Changes at the interface of a nanobody against the NifU C-terminal domain

The most distinctive residue of the site considered here is a cysteine, the only loop residue in a patch otherwise built from helices. It opens a CSCC stretch in the NifU C-terminal domain-containing protein of the bacterial NIF system, a family involved in iron-sulfur cluster assembly.

Target sequence: MKDRVEAAIKKIRPALVADGGDIELVSIEEGVVKVRLKGACSCCPHAAMTLKSGVERVLRNEIPEIKSVESVA

The cysteine is C41. Around it lie the nonpolar helical residues I12, A15, L16, L51, V55 and V58, bordered by the charged or polar K11, D19, R57, N61 and E62. The binder is a nanobody, numbered sequentially along the chain.

Starting binder sequence: EVQLVESGGGLVQPGGSLRLSCTTSTSLLDINIVGWYRQAPGKQRELVASISNSGRTDYADSMKGRFTISRDNARNTVFLEMNNLTTEDTAVYYCNARFNLTASAAVDYWGQGTQVTVSS

Predicted structure:
């Protein structure tokens, strides 16, 4: 699973970097993918939750086995 | 993996009609925008029509009521109905699925394309 998640993140990262952000894989445990979302809106809960939801949707559509995606500090 | 498969292209005479299909491997409800693009020889790829997950449609001005985009969520399929075709419509037609991340950031997926040739 880790290799597939890293590949999917490589598809996501260029769009985030162009928008001033970034994404880092932290861990994968029991189908839960933990990522660190970097960039200007780390202090804005609504923006962070919206981005997390968009990332989760892309990752789960790429890798249906993913149960959820969580953002960590 | 997110996959898009186009079909329905082919050879047609001027004035004819074709219906293109784009079947997605994922729910259309998860895709923010599905679009049809085309690329003619020697030209850049251009938007033909798009449809959002809420059903809003957008058309390039040059299509002027000849083309209709629609969707069937139960079959994960988006259609492009093309009428009154001319030789200028000859191109490879591509399906695109756009997933929004932010207001300005998105991930795009493309199909391999289907050839439409309008010739007498």
């Amino acid at each position: 699973m880790k290799d597939r998640v890293e590949a999917a993140i490589k598809k996501i990262r260029p769009a985030l970097v162009a928008d001033g952000g970034d994404i880092e894989l932290v861990s994968i445990e029991e189908g839960v993918v933990k990522v660190r979302l970097k960039g200007a809106c780390s202090c804005c809960p609504h923006a962070a939750m919206t981005l997390k939801s968009g990332v989760e949707r892309v990752l789960r559509n790429e890798i249906p086995e993913i149960k959820s995606v969580e953002s960590v500090a | 993996e997110v996959q898009l498969v186009e079909s329905g292209g082919g050879l047609v005479q001027p004035g004819g009609s074709l219906r293109l299909s784009c079947t997605t491997s994922t729910s259309l409800l998860d895709i923010n925008i599905v679009g049809w693009y085309r690329q003619a020889p020697g030209k850049q790829r251009e938007l033909v029509a798009s449809i959002s997950n809420s059903g809003r449609t957008d058309y390039a001005d040059s299509m002027k009521g000849r083309f209709t985009i629609s969707r069937d969520n139960a079959r994960n399929t988006v259609f492009l109905e093309m009428n009154n075709l001319t030789t200028e419509d000859t191109a490879v037609y591509y399906c695109n699925a756009r997933f929004n991340l932010t207001a300005s950031a998105a991930v795009d997926y493309w199909g391999q394309g289907t050839q439409v040739t309008v010739s007498s």

In the starting model, binder residue L101 in CDR3 packs against target residues L16, G54 and V55, while V107 covers I12 and A105 sits on A15 and D19. T102 and S104 hydrogen-bond to D19, and Y109 to E62. F99 rests on V58 and N61, the backbone of N100 bonds to R57, and D30 and N32 in CDR1 also reach R57. Structures and binding outcomes alike are computed, and no experiment stands behind them. Each mutant below is compared with the template, the best design so far.

1. S104→G/V107→I, within the binding region of the binder, is predicted to disfavor binding to the target, and the template stays. Both positions are in CDR3. S104 hydrogen-bonds to D19, whereas G104 hardly meets it. I107 keeps I12 and adds K11 and V58, but D30 loses its packing on N61. Glycine has no side chain with which to replace the serine hydroxyl, which may explain the decline, though the two changes are not separated.

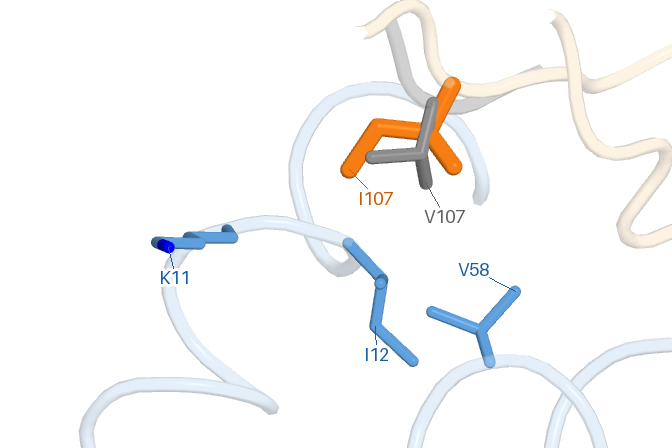
Close-up of V107→I with target residues K11, I12 and V58; the old side chain is gray, the new one orange and the target blue. Each close-up shows one of several predicted models, with close polar atoms joined by dashes; some don't hold up in repeat predictions, and the text doesn't count them.

2. In the R56→M/A103→P variant, the interaction with the target is predicted to be greatly weakened, so the template is kept. R56 is in CDR2 and A103 in CDR3, and neither has a lasting contact with the target before or after. F99 even gains packing on R57. The contacts therefore do not explain the result; proline restricts the backbone, and one possibility is that it disturbs the CDR3 loop.

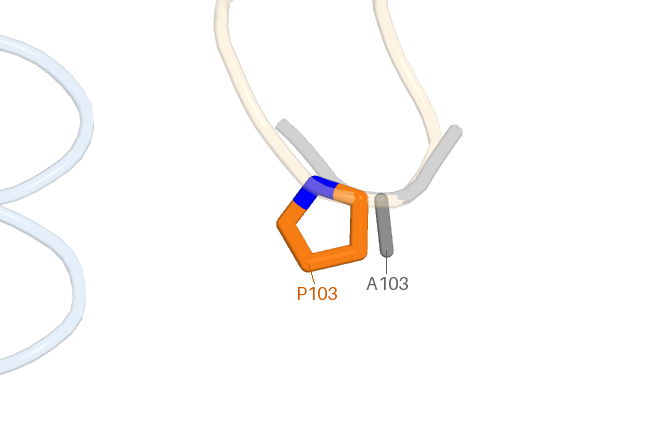
Close-up of A103→P, with no target residue close enough to be drawn.

3. Relative to the running best, L101→R/V107→T makes the binder a much poorer binder of the target, by prediction, and is not carried forward. In the template, L101 packs on L16, G54 and V55, and V107 on I12. For the mutant, the model finds no placement that can be trusted, so new contacts cannot be read. A likely reason is that a charged arginine and a polar threonine suit these nonpolar surroundings poorly.

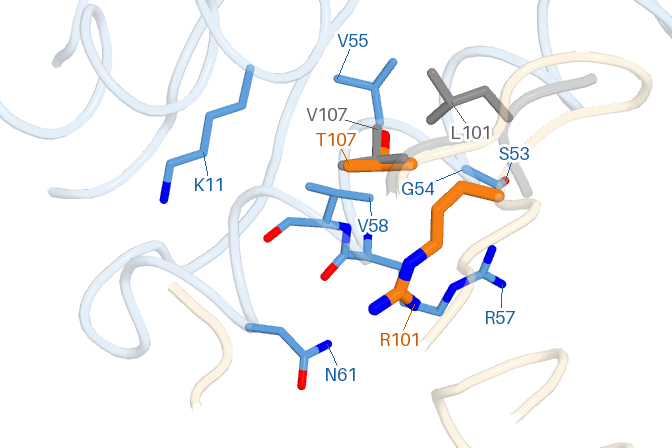
Close-up of L101→R/V107→T, laid onto the earlier design's pose, with target residues K11, S53, G54, V55, R57, V58 and N61.

4. Introduce T26→V/A105→I and what you get is a predicted improvement in binding; this mutant becomes the template. In CDR1, V26 packs on N61 as T26 does. In CDR3, I105 keeps A15 and D19 and adds L16, while L101 exchanges L16 for L51 and V58. V2 gains a backbone hydrogen bond to E62, but T102 and S104 lose theirs to D19. The larger nonpolar side chain at 105 may help offset those losses, although neither change is tested alone.

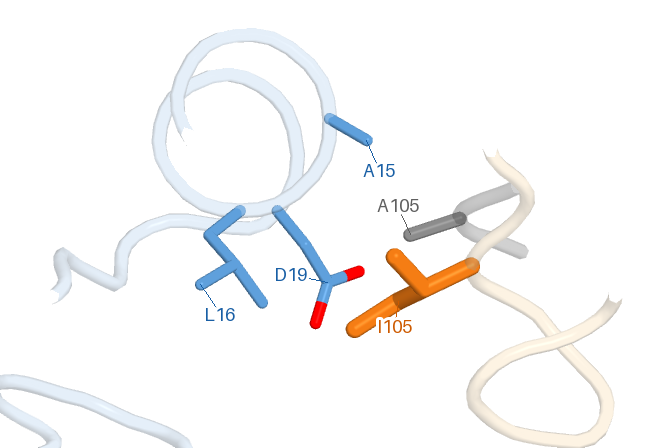
Close-up of A105→I with target residues A15, L16 and D19.

5. Carrying T102→N/Y109→W, the binder is expected to attach to the target more firmly, and the pair joins the template. Both residues are in CDR3. T102 packs on T50 and L51, which N102 only grazes. Y109 packs on K11 and E62 and hydrogen-bonds to E62; W109 keeps all of this and adds V58. L101 regains L16, and V107 also reaches V58. The gain plausibly owes something to the larger aromatic surface of tryptophan, but the asparagine cannot be excluded.

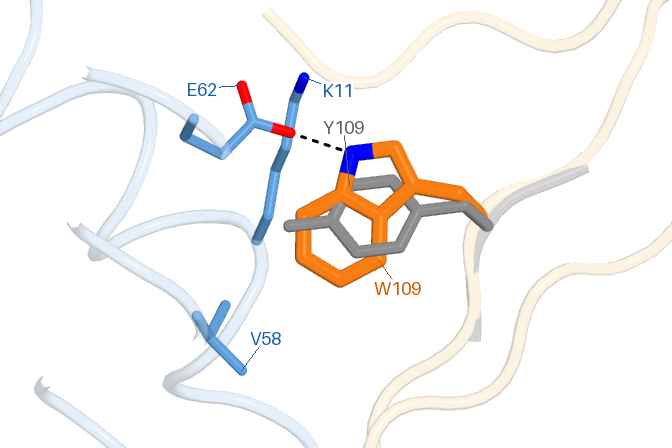
Close-up of Y109→W with target residues K11, V58 and E62.

6. V26→T/L101→T, within the binding region of the binder, is predicted to disfavor binding to the target strongly, and the template stands. V26 now makes only slight contact with N61, whereas L101 packs on L16, L51, V55 and V58. The mutant has no reliable modelled pose. Threonine is shorter and more polar than leucine, so a poorly filled nonpolar pocket is a reasonable inference, with the CDR1 change as a possible contributor.

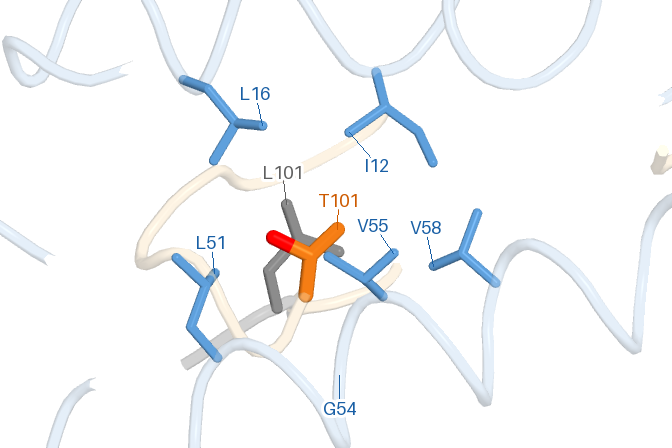
Close-up of L101→T, laid onto the earlier design's pose, with target residues I12, L16, L51, G54, V55 and V58.

7. In the N100→Y/I105→W variant, the interaction with the target is predicted to be greatly weakened, and the template is unchanged. The backbone of N100 hydrogen-bonds to R57; Y100 loses this and merely brushes G54. W105 gives up A15 but packs on L16, D19, C41 and L51 and hydrogen-bonds to D19, while L101 loses L16. More contact at 105 thus accompanies a worse outcome, perhaps because two bulky aromatic residues crowd the loop.

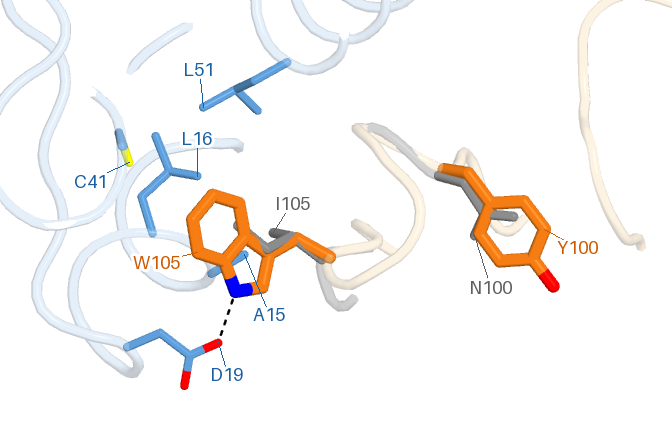
Close-up of N100→Y/I105→W with target residues A15, L16, D19, C41 and L51.

8. Relative to the running best, D30→Y/F99→L makes the binder a far poorer binder of the target in the prediction, and the template remains. D30, in CDR1, packs on N61; F99, in CDR3, packs on V58 and N61. The mutant's pose is too uncertain to show what replaces these contacts. Leucine lacks the flat ring of phenylalanine and may cover this edge less well, but the loss of the aspartate's charge could matter equally.

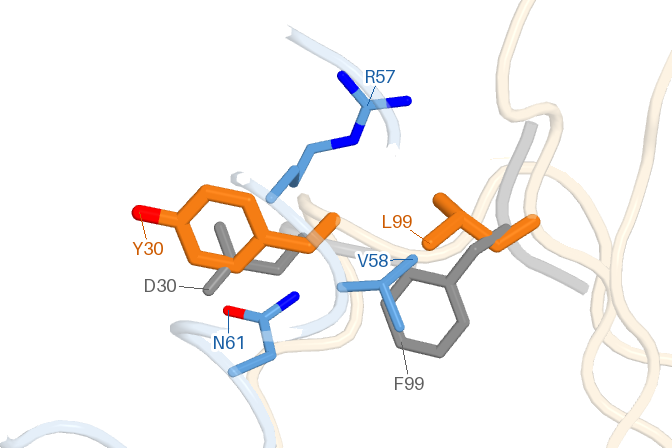
Close-up of D30→Y/F99→L with target residues R57, V58 and N61.

9. Introduce L101→M/I105→M and what you get is a large predicted decline in binding, so neither change is retained. M101 keeps L16 and V55 and gains I12 and G54, but loses L51 and V58. M105 keeps L16 and D19 and trades A15 for L51. D30 also loses N61. Much of the nonpolar contact survives, and the contacts do not account for so large a fall; methionine's greater flexibility is one possible factor.

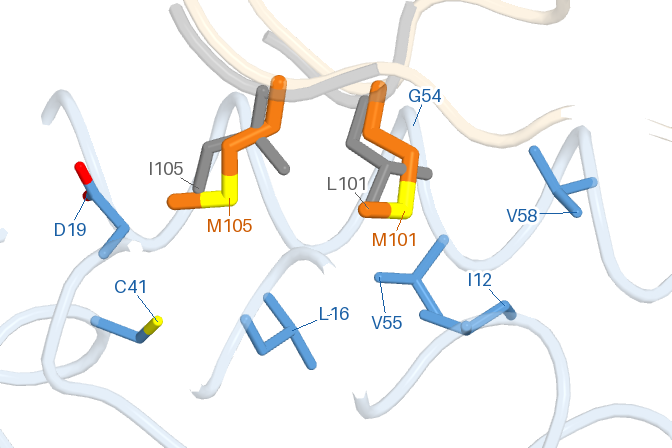
Close-up of L101→M/I105→M with target residues I12, L16, D19, C41, G54, V55 and V58.

10. Carrying I105→M/V107→P, the binder is expected to attach to the target much less firmly, and the template is kept. I105 packs on A15, L16 and D19, and V107 on I12 and V58. No dependable arrangement emerges for the replacements. Proline is rigid and may not allow the loop its former path, though the methionine is also a candidate.

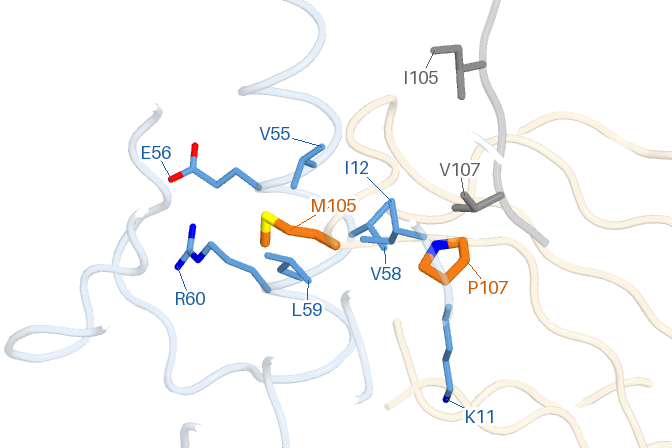
Close-up of I105→M/V107→P, laid onto the earlier design's pose, with target residues K11, I12, V55, E56, V58, L59 and R60.

11. L101→M/V107→L, within the binding region of the binder, is predicted to disfavor binding to the target by a wide margin, and the template holds. L101 covers L16, L51, V55 and V58, while V107 covers I12 and V58. Both new side chains are nonpolar, yet the modelled interface loses its definition. Since polarity hardly changes, size and shape are the likelier issue, but the pair does not show at which position.

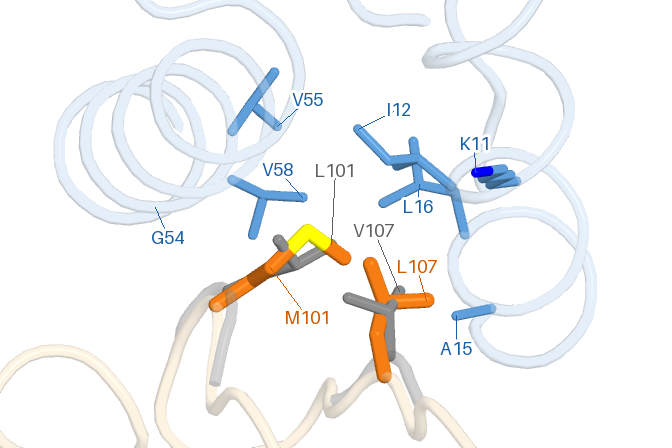
Close-up of L101→M/V107→L with target residues K11, I12, A15, L16, G54, V55 and V58.

12. In the F99→D/N100→D variant, the interaction with the target is predicted to be greatly weakened, and the template stays. F99 packs on V58 and N61, and the backbone of N100 hydrogen-bonds to R57. Neither contact can be confirmed in the mutant, whose position is unclear. A charged aspartate is a poor substitute for an aromatic ring against V58, which may underlie the loss; the share due to D100 is unknown.

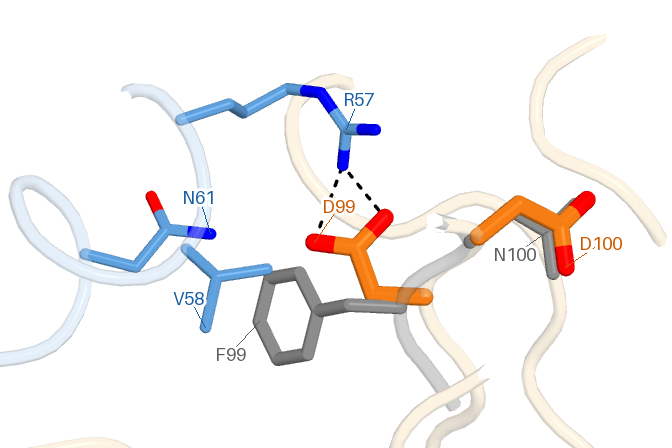
Close-up of F99→D/N100→D with target residues R57, V58 and N61.

13. Relative to the running best, L101→I/V107→Y makes the binder a far poorer binder of the target, as computed, and is set aside. The template's L101 reaches L16, L51, V55 and V58, and its V107 reaches I12 and V58. The mutant's contacts cannot be assigned with confidence. Isoleucine differs from leucine only in its branching, while tyrosine is much larger than valine, so excess bulk at 107 is a plausible but unproven cause.

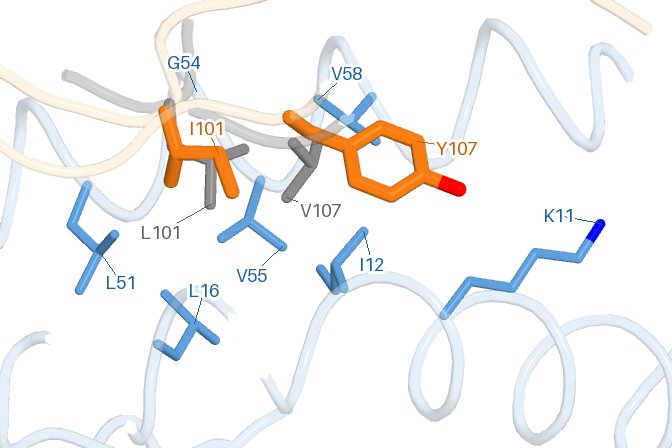
Close-up of L101→I/V107→Y with target residues K11, I12, L16, L51, G54, V55 and V58.

14. Introduce V26→H/N100→W and what you get is a large predicted decline in binding, with the template unchanged. V26 has only light contact with N61, and N100 contributes its backbone hydrogen bond to R57. Once again the model does not commit to a pose. The bulk of tryptophan may prevent the loop from keeping its place beside R57, though histidine at 26 changes at the same time.

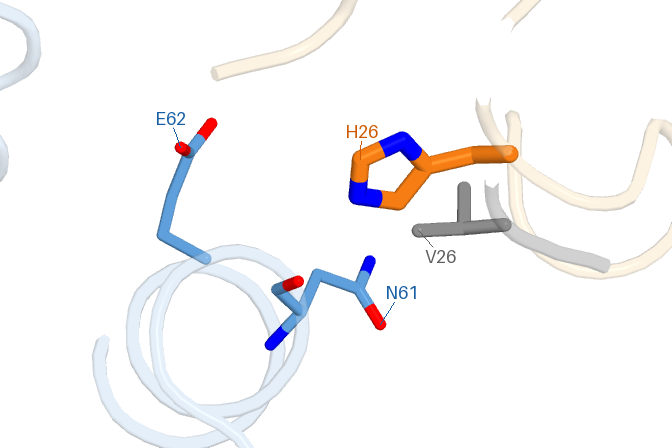
Close-up of V26→H with target residues N61 and E62.

15. Carrying S104→N/I105→A, the binder is expected to attach to the target more firmly, and this mutant becomes the template. N104 touches D19 as lightly as S104 does. A105 keeps A15 but gives up L16 and D19. Elsewhere, N102 gains a hydrogen bond to D19, the backbone of D108 gains one to K11, and L101 takes up I12 while losing L51 and V58. The smaller alanine may let the loop settle into these polar contacts, but the role of N104 is not isolated.

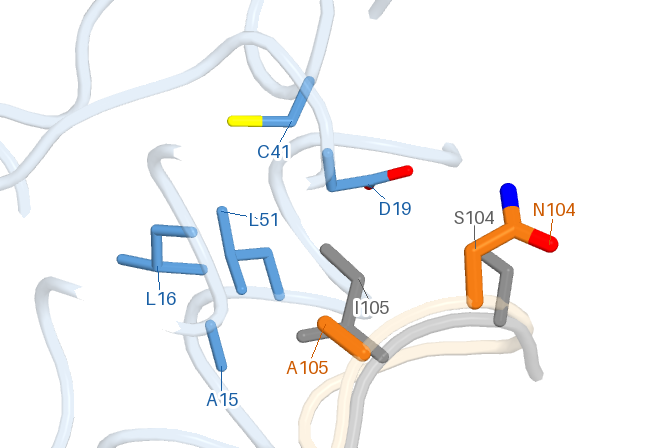
Close-up of S104→N/I105→A with target residues A15, L16, D19, C41 and L51.

16. V26→T/W109→Y, within the binding region of the binder, is predicted to disfavor binding to the target, and the template is retained. T26 replaces packing on N61 with a hydrogen bond to it. Y109 keeps K11 and E62, including the hydrogen bond to E62, but loses V58. L101 also loses I12, V107 loses V58, and the D108 bond to K11 disappears. The smaller aromatic surface of tyrosine probably contributes, with the CDR1 change still a possible partner.

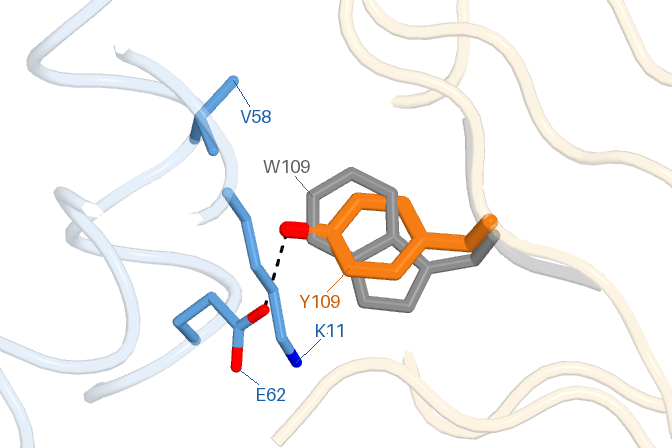
Close-up of W109→Y with target residues K11, V58 and E62.

17. In the L101→F/N104→G variant, the interaction with the target is predicted to be greatly weakened, and the template stays in place. F101 keeps I12, L16 and V55 and adds L51, G54 and V58. G104 remains on the fringe of D19, as N104 is. However, A105 loses A15, and V107 gives up I12 and V58 for K11. The larger phenylalanine may displace its neighbors, so that its own added contacts do not pay.

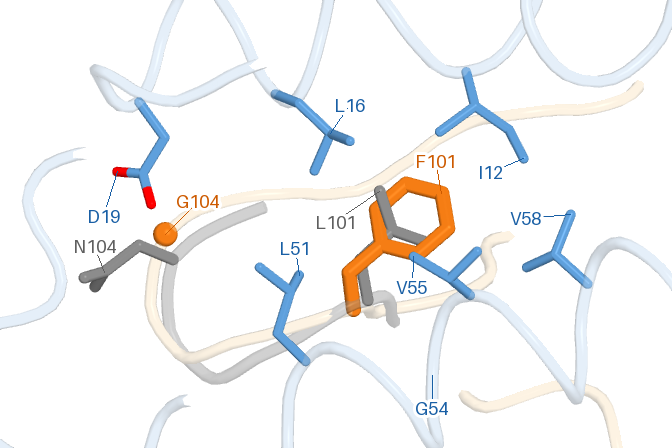
Close-up of L101→F/N104→G with target residues I12, L16, D19, L51, G54, V55 and V58.

18. Relative to the running best, L101→F/N102→L makes the binder a far poorer binder of the target, according to the prediction, and the template is not replaced. L101 packs on I12, L16 and V55, and N102 hydrogen-bonds to D19. The mutant yields no trustworthy pose. Leucine at 102 cannot form a side-chain hydrogen bond to D19, which may add to the cost of the bulkier F101.

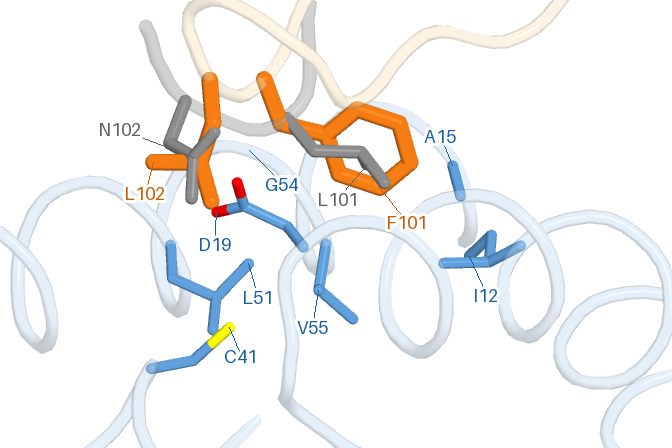
Close-up of L101→F/N102→L with target residues I12, A15, D19, C41, L51, G54 and V55.

The best design is therefore the mutant of paragraph 15, predicted to bind far better than the start. It differs from the start by T26→V, T102→N, S104→N and Y109→W, with alanine restored at 105.

Final binder sequence: EVQLVESGGGLVQPGGSLRLSCTTSVSLLDINIVGWYRQAPGKQRELVASISNSGRTDYADSMKGRFTISRDNARNTVFLEMNNLTTEDTAVYYCNARFNLNANAAVDWWGQGTQVTVSS

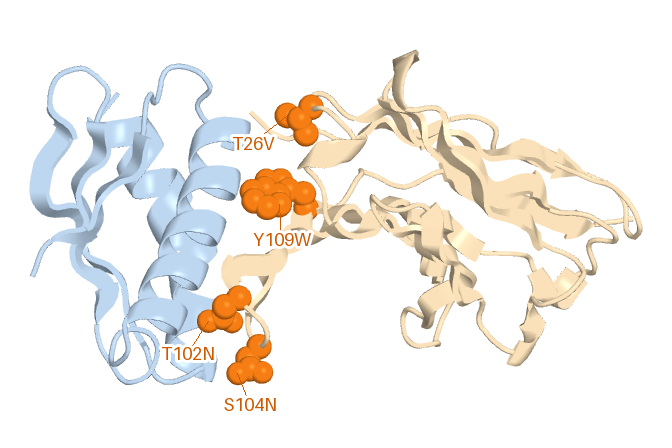
The whole final complex, with the target pale blue, the binder pale orange and the side chains that differ from the start as orange spheres.

What this target wants from a binder, as far as the predictions go, is a compact nonpolar center with polar contacts around it. At the center, they favor leucine at 101, against I12, L16 and V55: arginine, threonine, methionine, isoleucine and phenylalanine all accompany large declines, though always beside a second change. Valine at 107, against I12 and V58, is likewise never improved upon, with the same reservation. Position 105 accepts alanine or isoleucine depending on its surroundings, whereas methionine and tryptophan appear only in mutants that fall far.

At the rim, the predictions favor a large aromatic residue at 109 that packs on K11 and V58 and hydrogen-bonds to E62; tryptophan appears in both comparisons on the better side. Asparagine at 102 can hydrogen-bond to D19, and phenylalanine at 99 suits V58 and N61. Asparagine at 100 is best left alone, since its backbone meets R57 and every replacement tried accompanies a large decline. Valine at 26 is favored over threonine only tentatively. What the predictions advise against is charge or extra bulk in the nonpolar center, proline in CDR3, and the assumption that more contacts mean better binding.